Reshaping a minibinder against ComFB

The binder covers a mostly helical surface of the bacterial late competence development protein ComFB, where aromatic and aliphatic side chains lie beside charged ones. It is a 76-residue minibinder that meets this surface with its first and third helices.

Target sequence: MQLEIRNYYEVLLMEMLRDEGLMDELSEEYLADLCCVTLNQLPVRYVRHLVDTYFFEDFSELQTMKREIQDSLERARTFLKANALRRVQEEQAVQQRQAVEQTQLKNESSESTD

Starting binder: SLSLREIREIFPPIMRDYIDEAKRRGEDPETAIDTLRDELVGMAEKLIEDEEERDKFIEKLYFALDRIYRLWKDNQ

A model of the two together, with the target as the first chain:
Amino acid sequence: MQLEIRNYYEVLLMEMLRDEGLMDELSEEYLADLCCVTLNQLPVRYVRHLVDTYFFEDFSELQTMKREIQDSLERARTFLKANALRRVQEEQAVQQRQAVEQTQLKNESSESTD
Amino acid sequence: SLSLREIREIFPPIMRDYIDEAKRRGEDPETAIDTLRDELVGMAEKLIEDEEERDKFIEKLYFALDRIYRLWKDNQ
Repeated sequence: MQLEIRNYYEVLLMEMLRDEGLMDELSEEYLADLCCVTLNQLPVRYVRHLVDTYFFEDFSELQTMKREIQDSLERARTFLKANALRRVQEEQAVQQRQAVEQTQLKNESSESTD
Repeated sequence: SLSLREIREIFPPIMRDYIDEAKRRGEDPETAIDTLRDELVGMAEKLIEDEEERDKFIEKLYFALDRIYRLWKDNQ
């Protein structure tokens, strides 16, 4: 027997991404990162039956949850952009250190020919 | 002469059972949802006397069924 339990914020997030066309515009890898960061900033709201949830939910409550998701998405986009920039800067710094190290090793070899 | 609260409680189990069976049989989502919609609207028209409350209820049915349809279609 399998229990049917679902995080409603995940359901709503997927609906919103589809409605905005982002599921087709963004890469699968980026979408996965975006969704994980977004959902980890949101509270969990477990539901059993999506039909019942859709039928009974108040429009005001739905709009409040959508606002929470939108705010979280914006924070997640900012976080991922900052991470991507930091990784580029770190890669450049590593390359510079490696170039300097290779130059220093070359000079030391020349000096020790005696 | 059921109250609106009692009437609202009748619909979700019917919706769930119909949708689960239609998915199990591999029925086309558009066809299944269209059929279910017609039946549920007919039930609402018979059970809810007040026109304003009936129209609100049917609008809620359309909204919920549209969300169910899109989720179902996108997951095929």

None of these binders has been made or tested, so every structure and outcome here is computed. Each variant is built on the running best, initially the starting binder, and compared with it.

Is the P12->N, K60->R variant predicted to bind the target more weakly than the running best, or more strongly? Much more weakly, most likely. Binder P12, in helix 1, originally rests against target F55 and F56, while K60, in helix 3, only grazes them. The variant has no reliable bound structure. A polar asparagine may suit those aromatic rings poorly, though either mutation could be responsible.

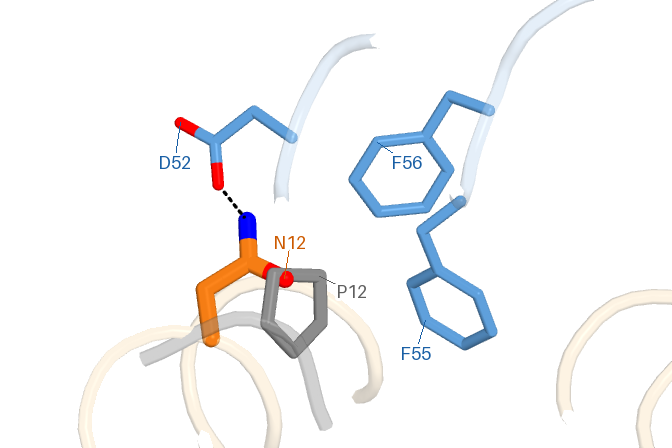
P12->N near target D52, F55 and F56, with the old side chain gray, the new one orange and target residues blue. Here and below, any dashes link polar atoms that lie close in one sampled model; a bond that most other predictions lack is treated as absent in the text.

Were the binder to carry E9->G and R70->Y, how would it fare? Likely worse. Binder R70, in helix 3, gives up a salt bridge to target D19, and the tyrosine finds no lasting partner. E9 hardly reaches the target, but glycine may loosen helix 1, where binder M15 loses contact with target F55.

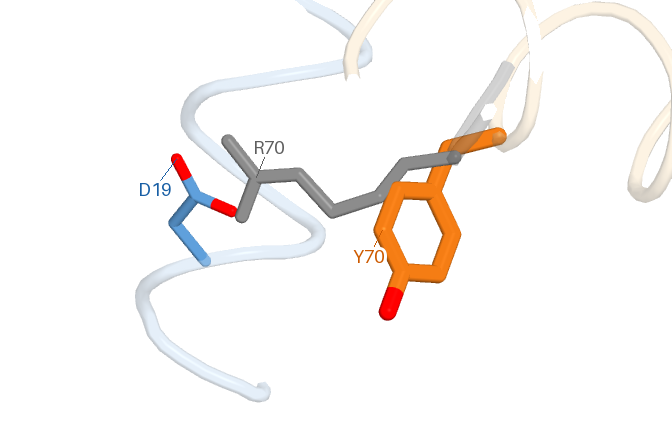
R70->Y beside target D19.

Is L71->Q an upgrade for binding? Yes, a predicted upgrade, and it becomes the running best. In helix 3, leucine only brushes target R6, L50 and Y54, whereas glutamine settles against L50. Its polar tip plausibly suits a spot where charged and nonpolar groups meet.

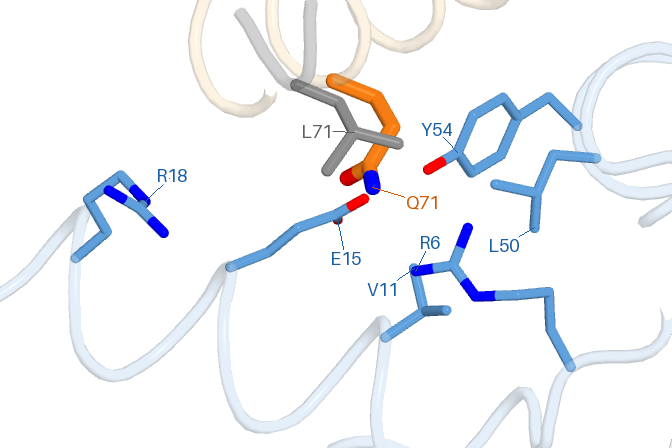
L71->Q among target R6, V11, E15, R18, L50 and Y54.

After I68->E, how well is this binder expected to bind? Probably less well than before. Both side chains reach from helix 3 to target V51 and Y54. Although nearby contacts shift, the likely cost is a negative charge pressed against a hydrophobic surface.

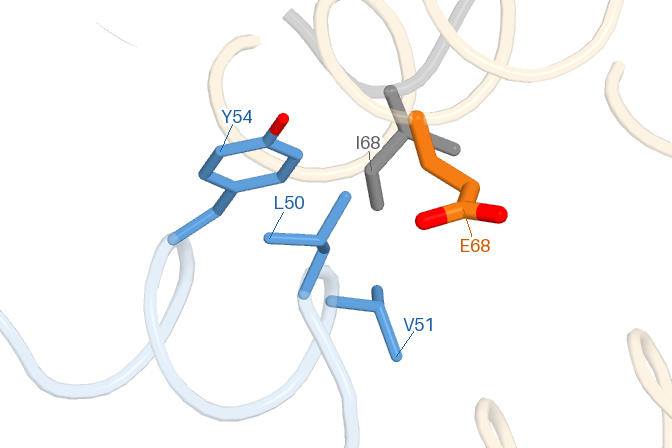
I68->E with target L50, V51 and Y54.

Does the F11->Y, P12->A, R67->M variant hold the target more tightly? Seemingly not; its predicted grip loosens greatly, leaving no dependable pose. Binder F11 and P12 normally lean on target F55. R67, in helix 3, hydrogen-bonds to target Y8 and forms salt bridges with E15 and E57, which methionine cannot reproduce. The three effects cannot be separated.

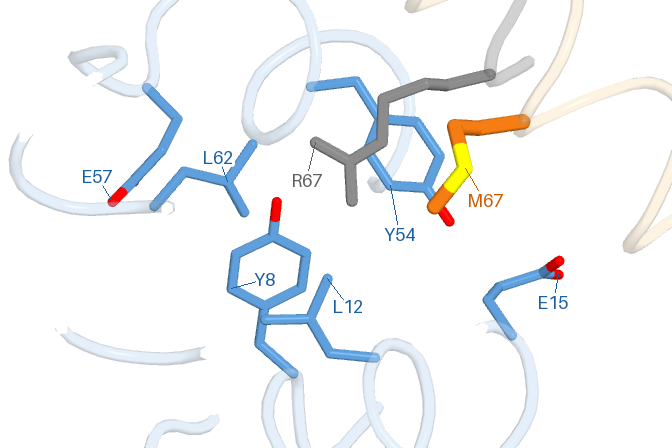
R67->M near target Y8, E15, Y54 and E57.

Would the R16->K, F63->Y, I68->K variant be expected to bind more weakly or more strongly? Far more weakly, most likely, with no convincing placement. Binder R16, in helix 1, pairs with target D52, and F63, in helix 3, touches target L62. Those substitutions are conservative, so suspicion falls on K68, which again brings charge to target V51 and Y54.

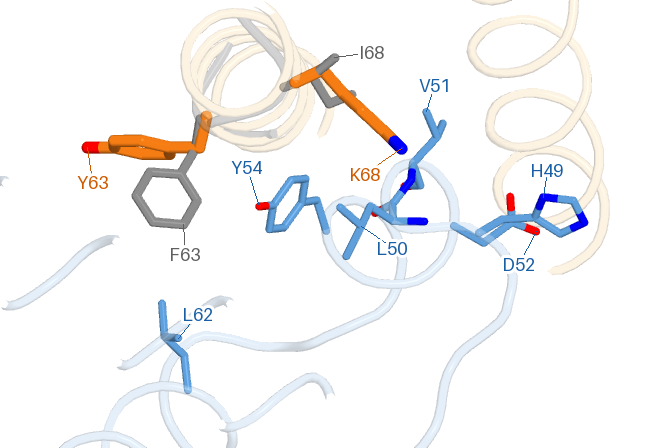
F63->Y and I68->K overlaid on the earlier design's pose, near target V51, Y54 and L62.

With R8->H, M15->R and F57->L, how would the binder fare? Likely far worse, and its position becomes uncertain. Binder R8 is peripheral, but M15 covers target V51 and F55, and binder F57, in helix 3, also meets F55. Adding charge while removing an aromatic ring could disrupt this hydrophobic cluster.

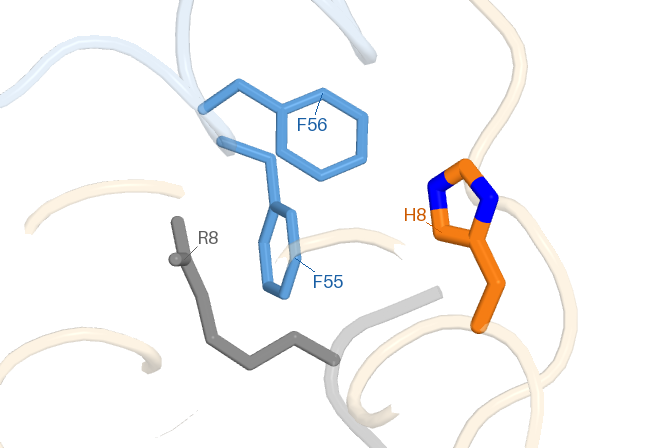
R8->H overlaid on the earlier design's pose, beside target F55 and F56.

Is M15->F with R67->Y an upgrade? No, it is predicted to be a large downgrade, without a trustworthy complex. A rigid ring may fit against target V51 and F55 less easily than flexible methionine, and tyrosine cannot replace the salt bridges of binder R67. Either could explain the loss.

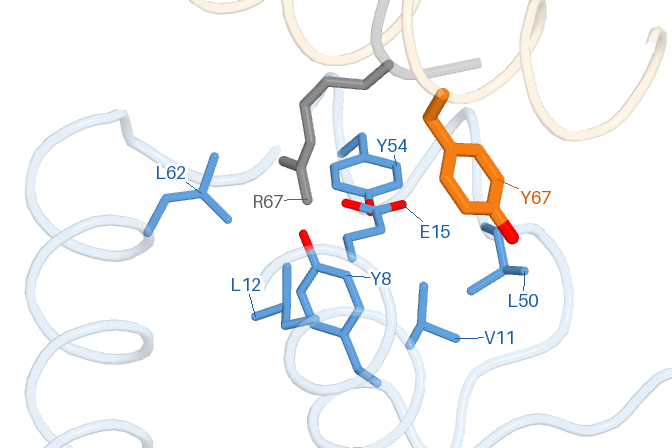
R67->Y near target Y8, E15, Y54 and L62.

After R16->K, F57->Y and R70->F, how well is the binder predicted to bind? Probably much less well, as no clear pose emerges. The mutations alter the partner of target D52, add a hydroxyl beside target F55, and remove the charge that pairs with target D19. The contacts do not single out a cause.

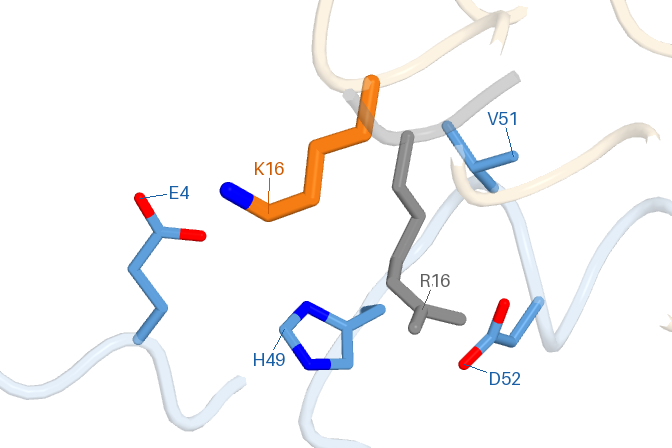
R16->K near target H49, V51 and D52.

Does the I68->L, R70->F, D74->L variant hold on more tightly? Seemingly yes, in the prediction, and all three mutations carry forward. Binder L68 keeps target V51 and Y54 and adds L50. Positions 70 and 74, in helix 3, trade salt bridges to target D19 and R18 for packing: F70 lies against target M14, E15, R18 and M23, and L74 against M14. Binder D66 now pairs with R18. Covering more nonpolar surface plausibly drives the gain, but F70 also appears in the preceding variant, so its setting seems to matter.

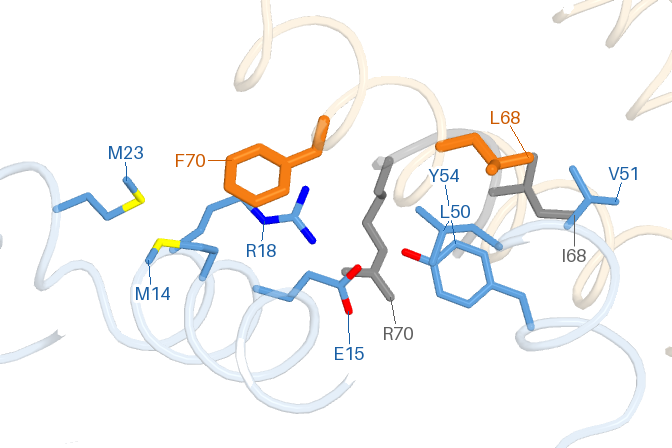
I68->L and R70->F with target M14, E15, R18, M23, L50, V51 and Y54.

Would the P12->A, I19->L, A64->V variant have weaker or stronger predicted binding? Much weaker, most likely, with no well-defined bound arrangement. Binder I19, in helix 1, only skims target V51, while A64, in helix 3, touches F55. Losing the proline against target F55 and F56 is a recurring suspect, but it is not isolated here.

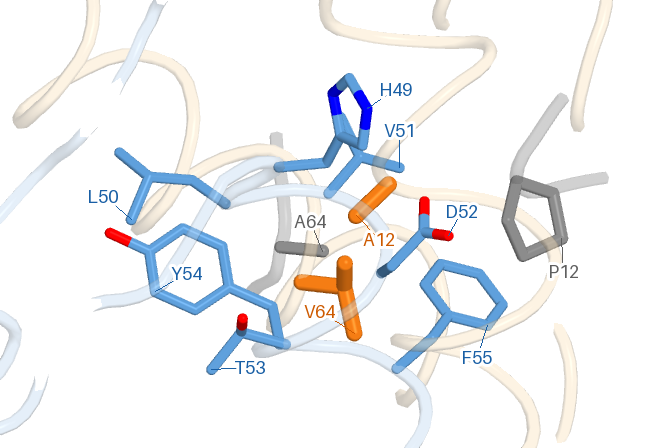
P12->A and A64->V overlaid on the earlier design's pose, near target V51, Y54 and F55.

Were the binder to carry D66->W, how would it fare? Likely worse than the running best. The aspartate in helix 3 forms a salt bridge with target R18, which tryptophan scarcely reaches. Charge pairing appears more useful here than bulk.

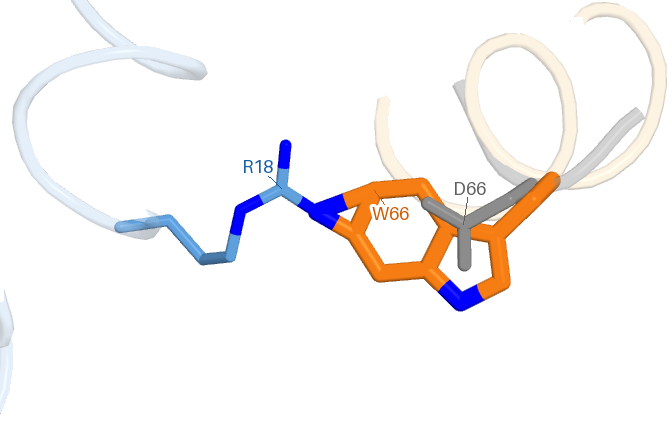
D66->W beside target R18.

Is R16->S with K60->N an upgrade? No, it is a predicted sideways move, and the running best stays. Binder position 16 loses target H49 and the salt bridge to D52, while position 60 loses its packing and backbone hydrogen bond with target F55. Binder P12 gains contact with target V51. The lost interactions may be worth little because they compete with water.

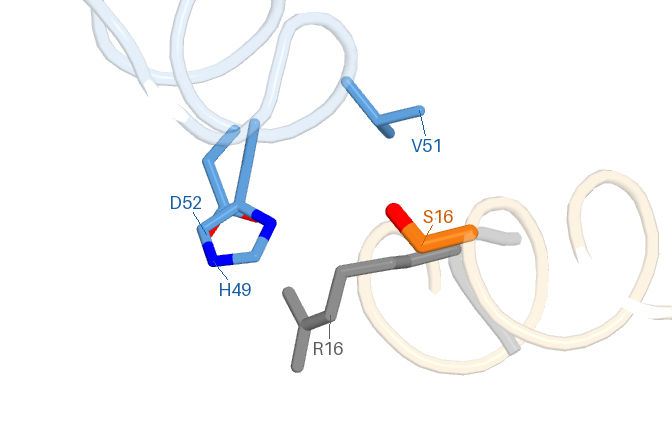
R16->S near target H49, V51 and D52.

After F57->L and A64->F, how well is the binder expected to bind? Probably less well than before. Binder F64 reaches target Y54, but positions 57, 60 and 64 all stop packing against target F55. The smaller leucine may fall short, or the new ring may push its neighbours away.

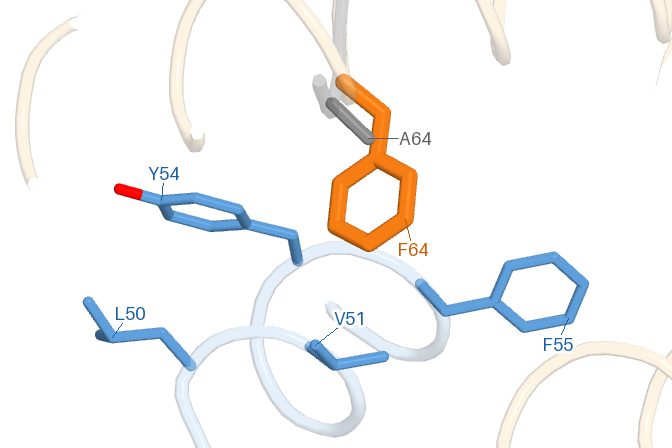
A64->F among target L50, V51, Y54 and F55.

Does the F70->W, Q71->I variant hold on more tightly? Seemingly not; its modelled grip loosens. Tryptophan touches the same target residues as phenylalanine. In the running best, however, binder Q71 hydrogen-bonds to target R6, E15 and the backbone of V11, whereas isoleucine keeps only the L50 contact. That loss is a plausible cause, and the bridge from binder D66 to target R18 also disappears.

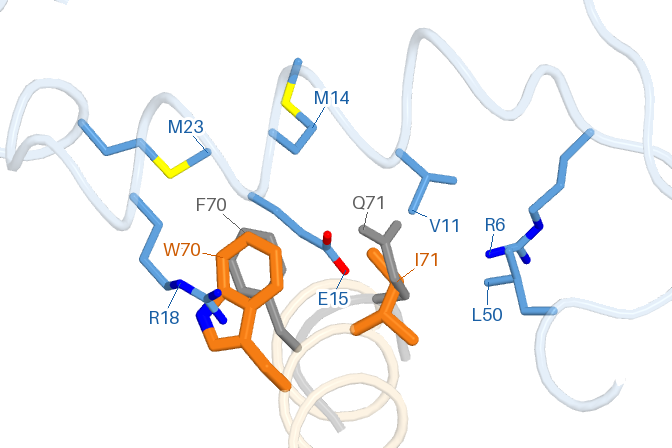
F70->W and Q71->I with target R6, V11, M14, E15, R18, M23 and L50.

Would the computed binding of the R8->K, A64->V variant be weaker or stronger? Stronger, most likely, and both mutations are kept. Binder position 8, in helix 1, only grazes target F55 either way. Position 64 switches from target F55 to Y54, suggesting that valine fills space without crowding. Its earlier poor showing may therefore reflect the accompanying mutations.

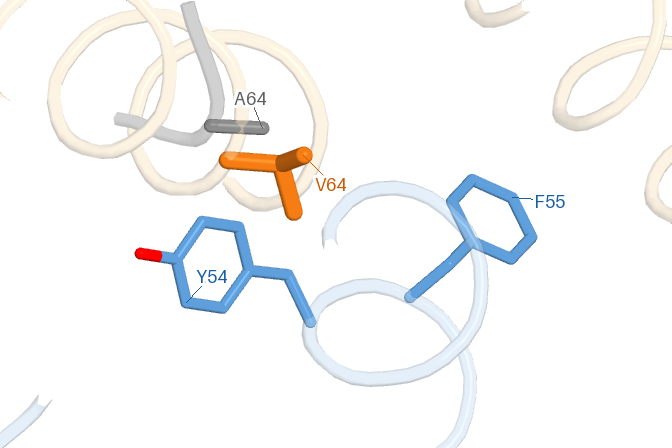
A64->V beside target Y54 and F55.

With P12->A, I19->L and K56->A, how would the binder fare? Likely far worse, with no credible docking position. Binder K56, in helix 3, has no lasting target contact, and I19 has very little. That points again to P12 and its fit against target F55 and F56, although effects on the binder's fold remain possible.

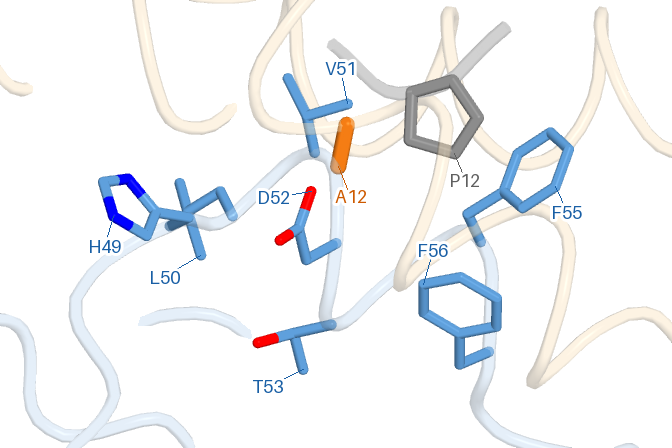
P12->A overlaid on the earlier design's pose, near target V51, D52, F55 and F56.

The best design overall carries R8->K, A64->V, I68->L, R70->F, L71->Q and D74->L. It is predicted to bind far better than the starting binder, through a confidently modelled interface.

Final binder: SLSLREIKEIFPPIMRDYIDEAKRRGEDPETAIDTLRDELVGMAEKLIEDEEERDKFIEKLYFVLDRLYFQWKLNQ

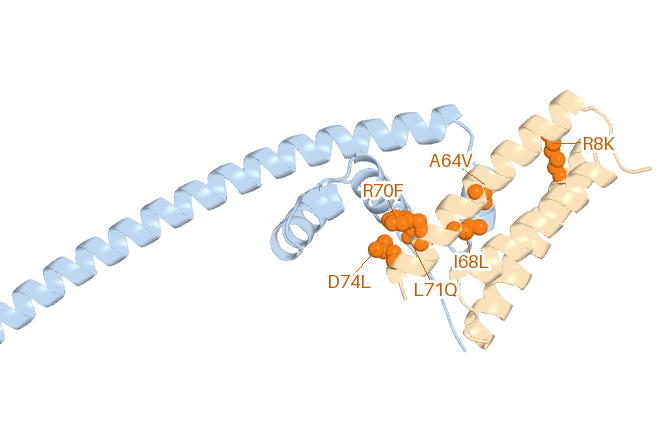
The final complex, with the target pale blue, the binder pale orange and side chains that differ from the start as orange spheres.

The predictions favor nonpolar cover for two target patches. Around target L50, V51, Y54, F55 and F56, that means binder F11, P12, M15 and F57, a modest side chain such as valine at 64, and leucine at 68. Around target M14 and M23, it means binder F70 and L74, which succeed in combination with L68.

The favored polar partners are binder R67 for target Y8, E15 and E57, Q71 for target R6, E15 and the V11 backbone, and D66 for target R18. Binder R16 and K60 appear more negotiable. The predictions argue against charge at binder position 68 and tryptophan at 66. They also discourage replacing P12, M15, F57 or R67, though those positions change only alongside others.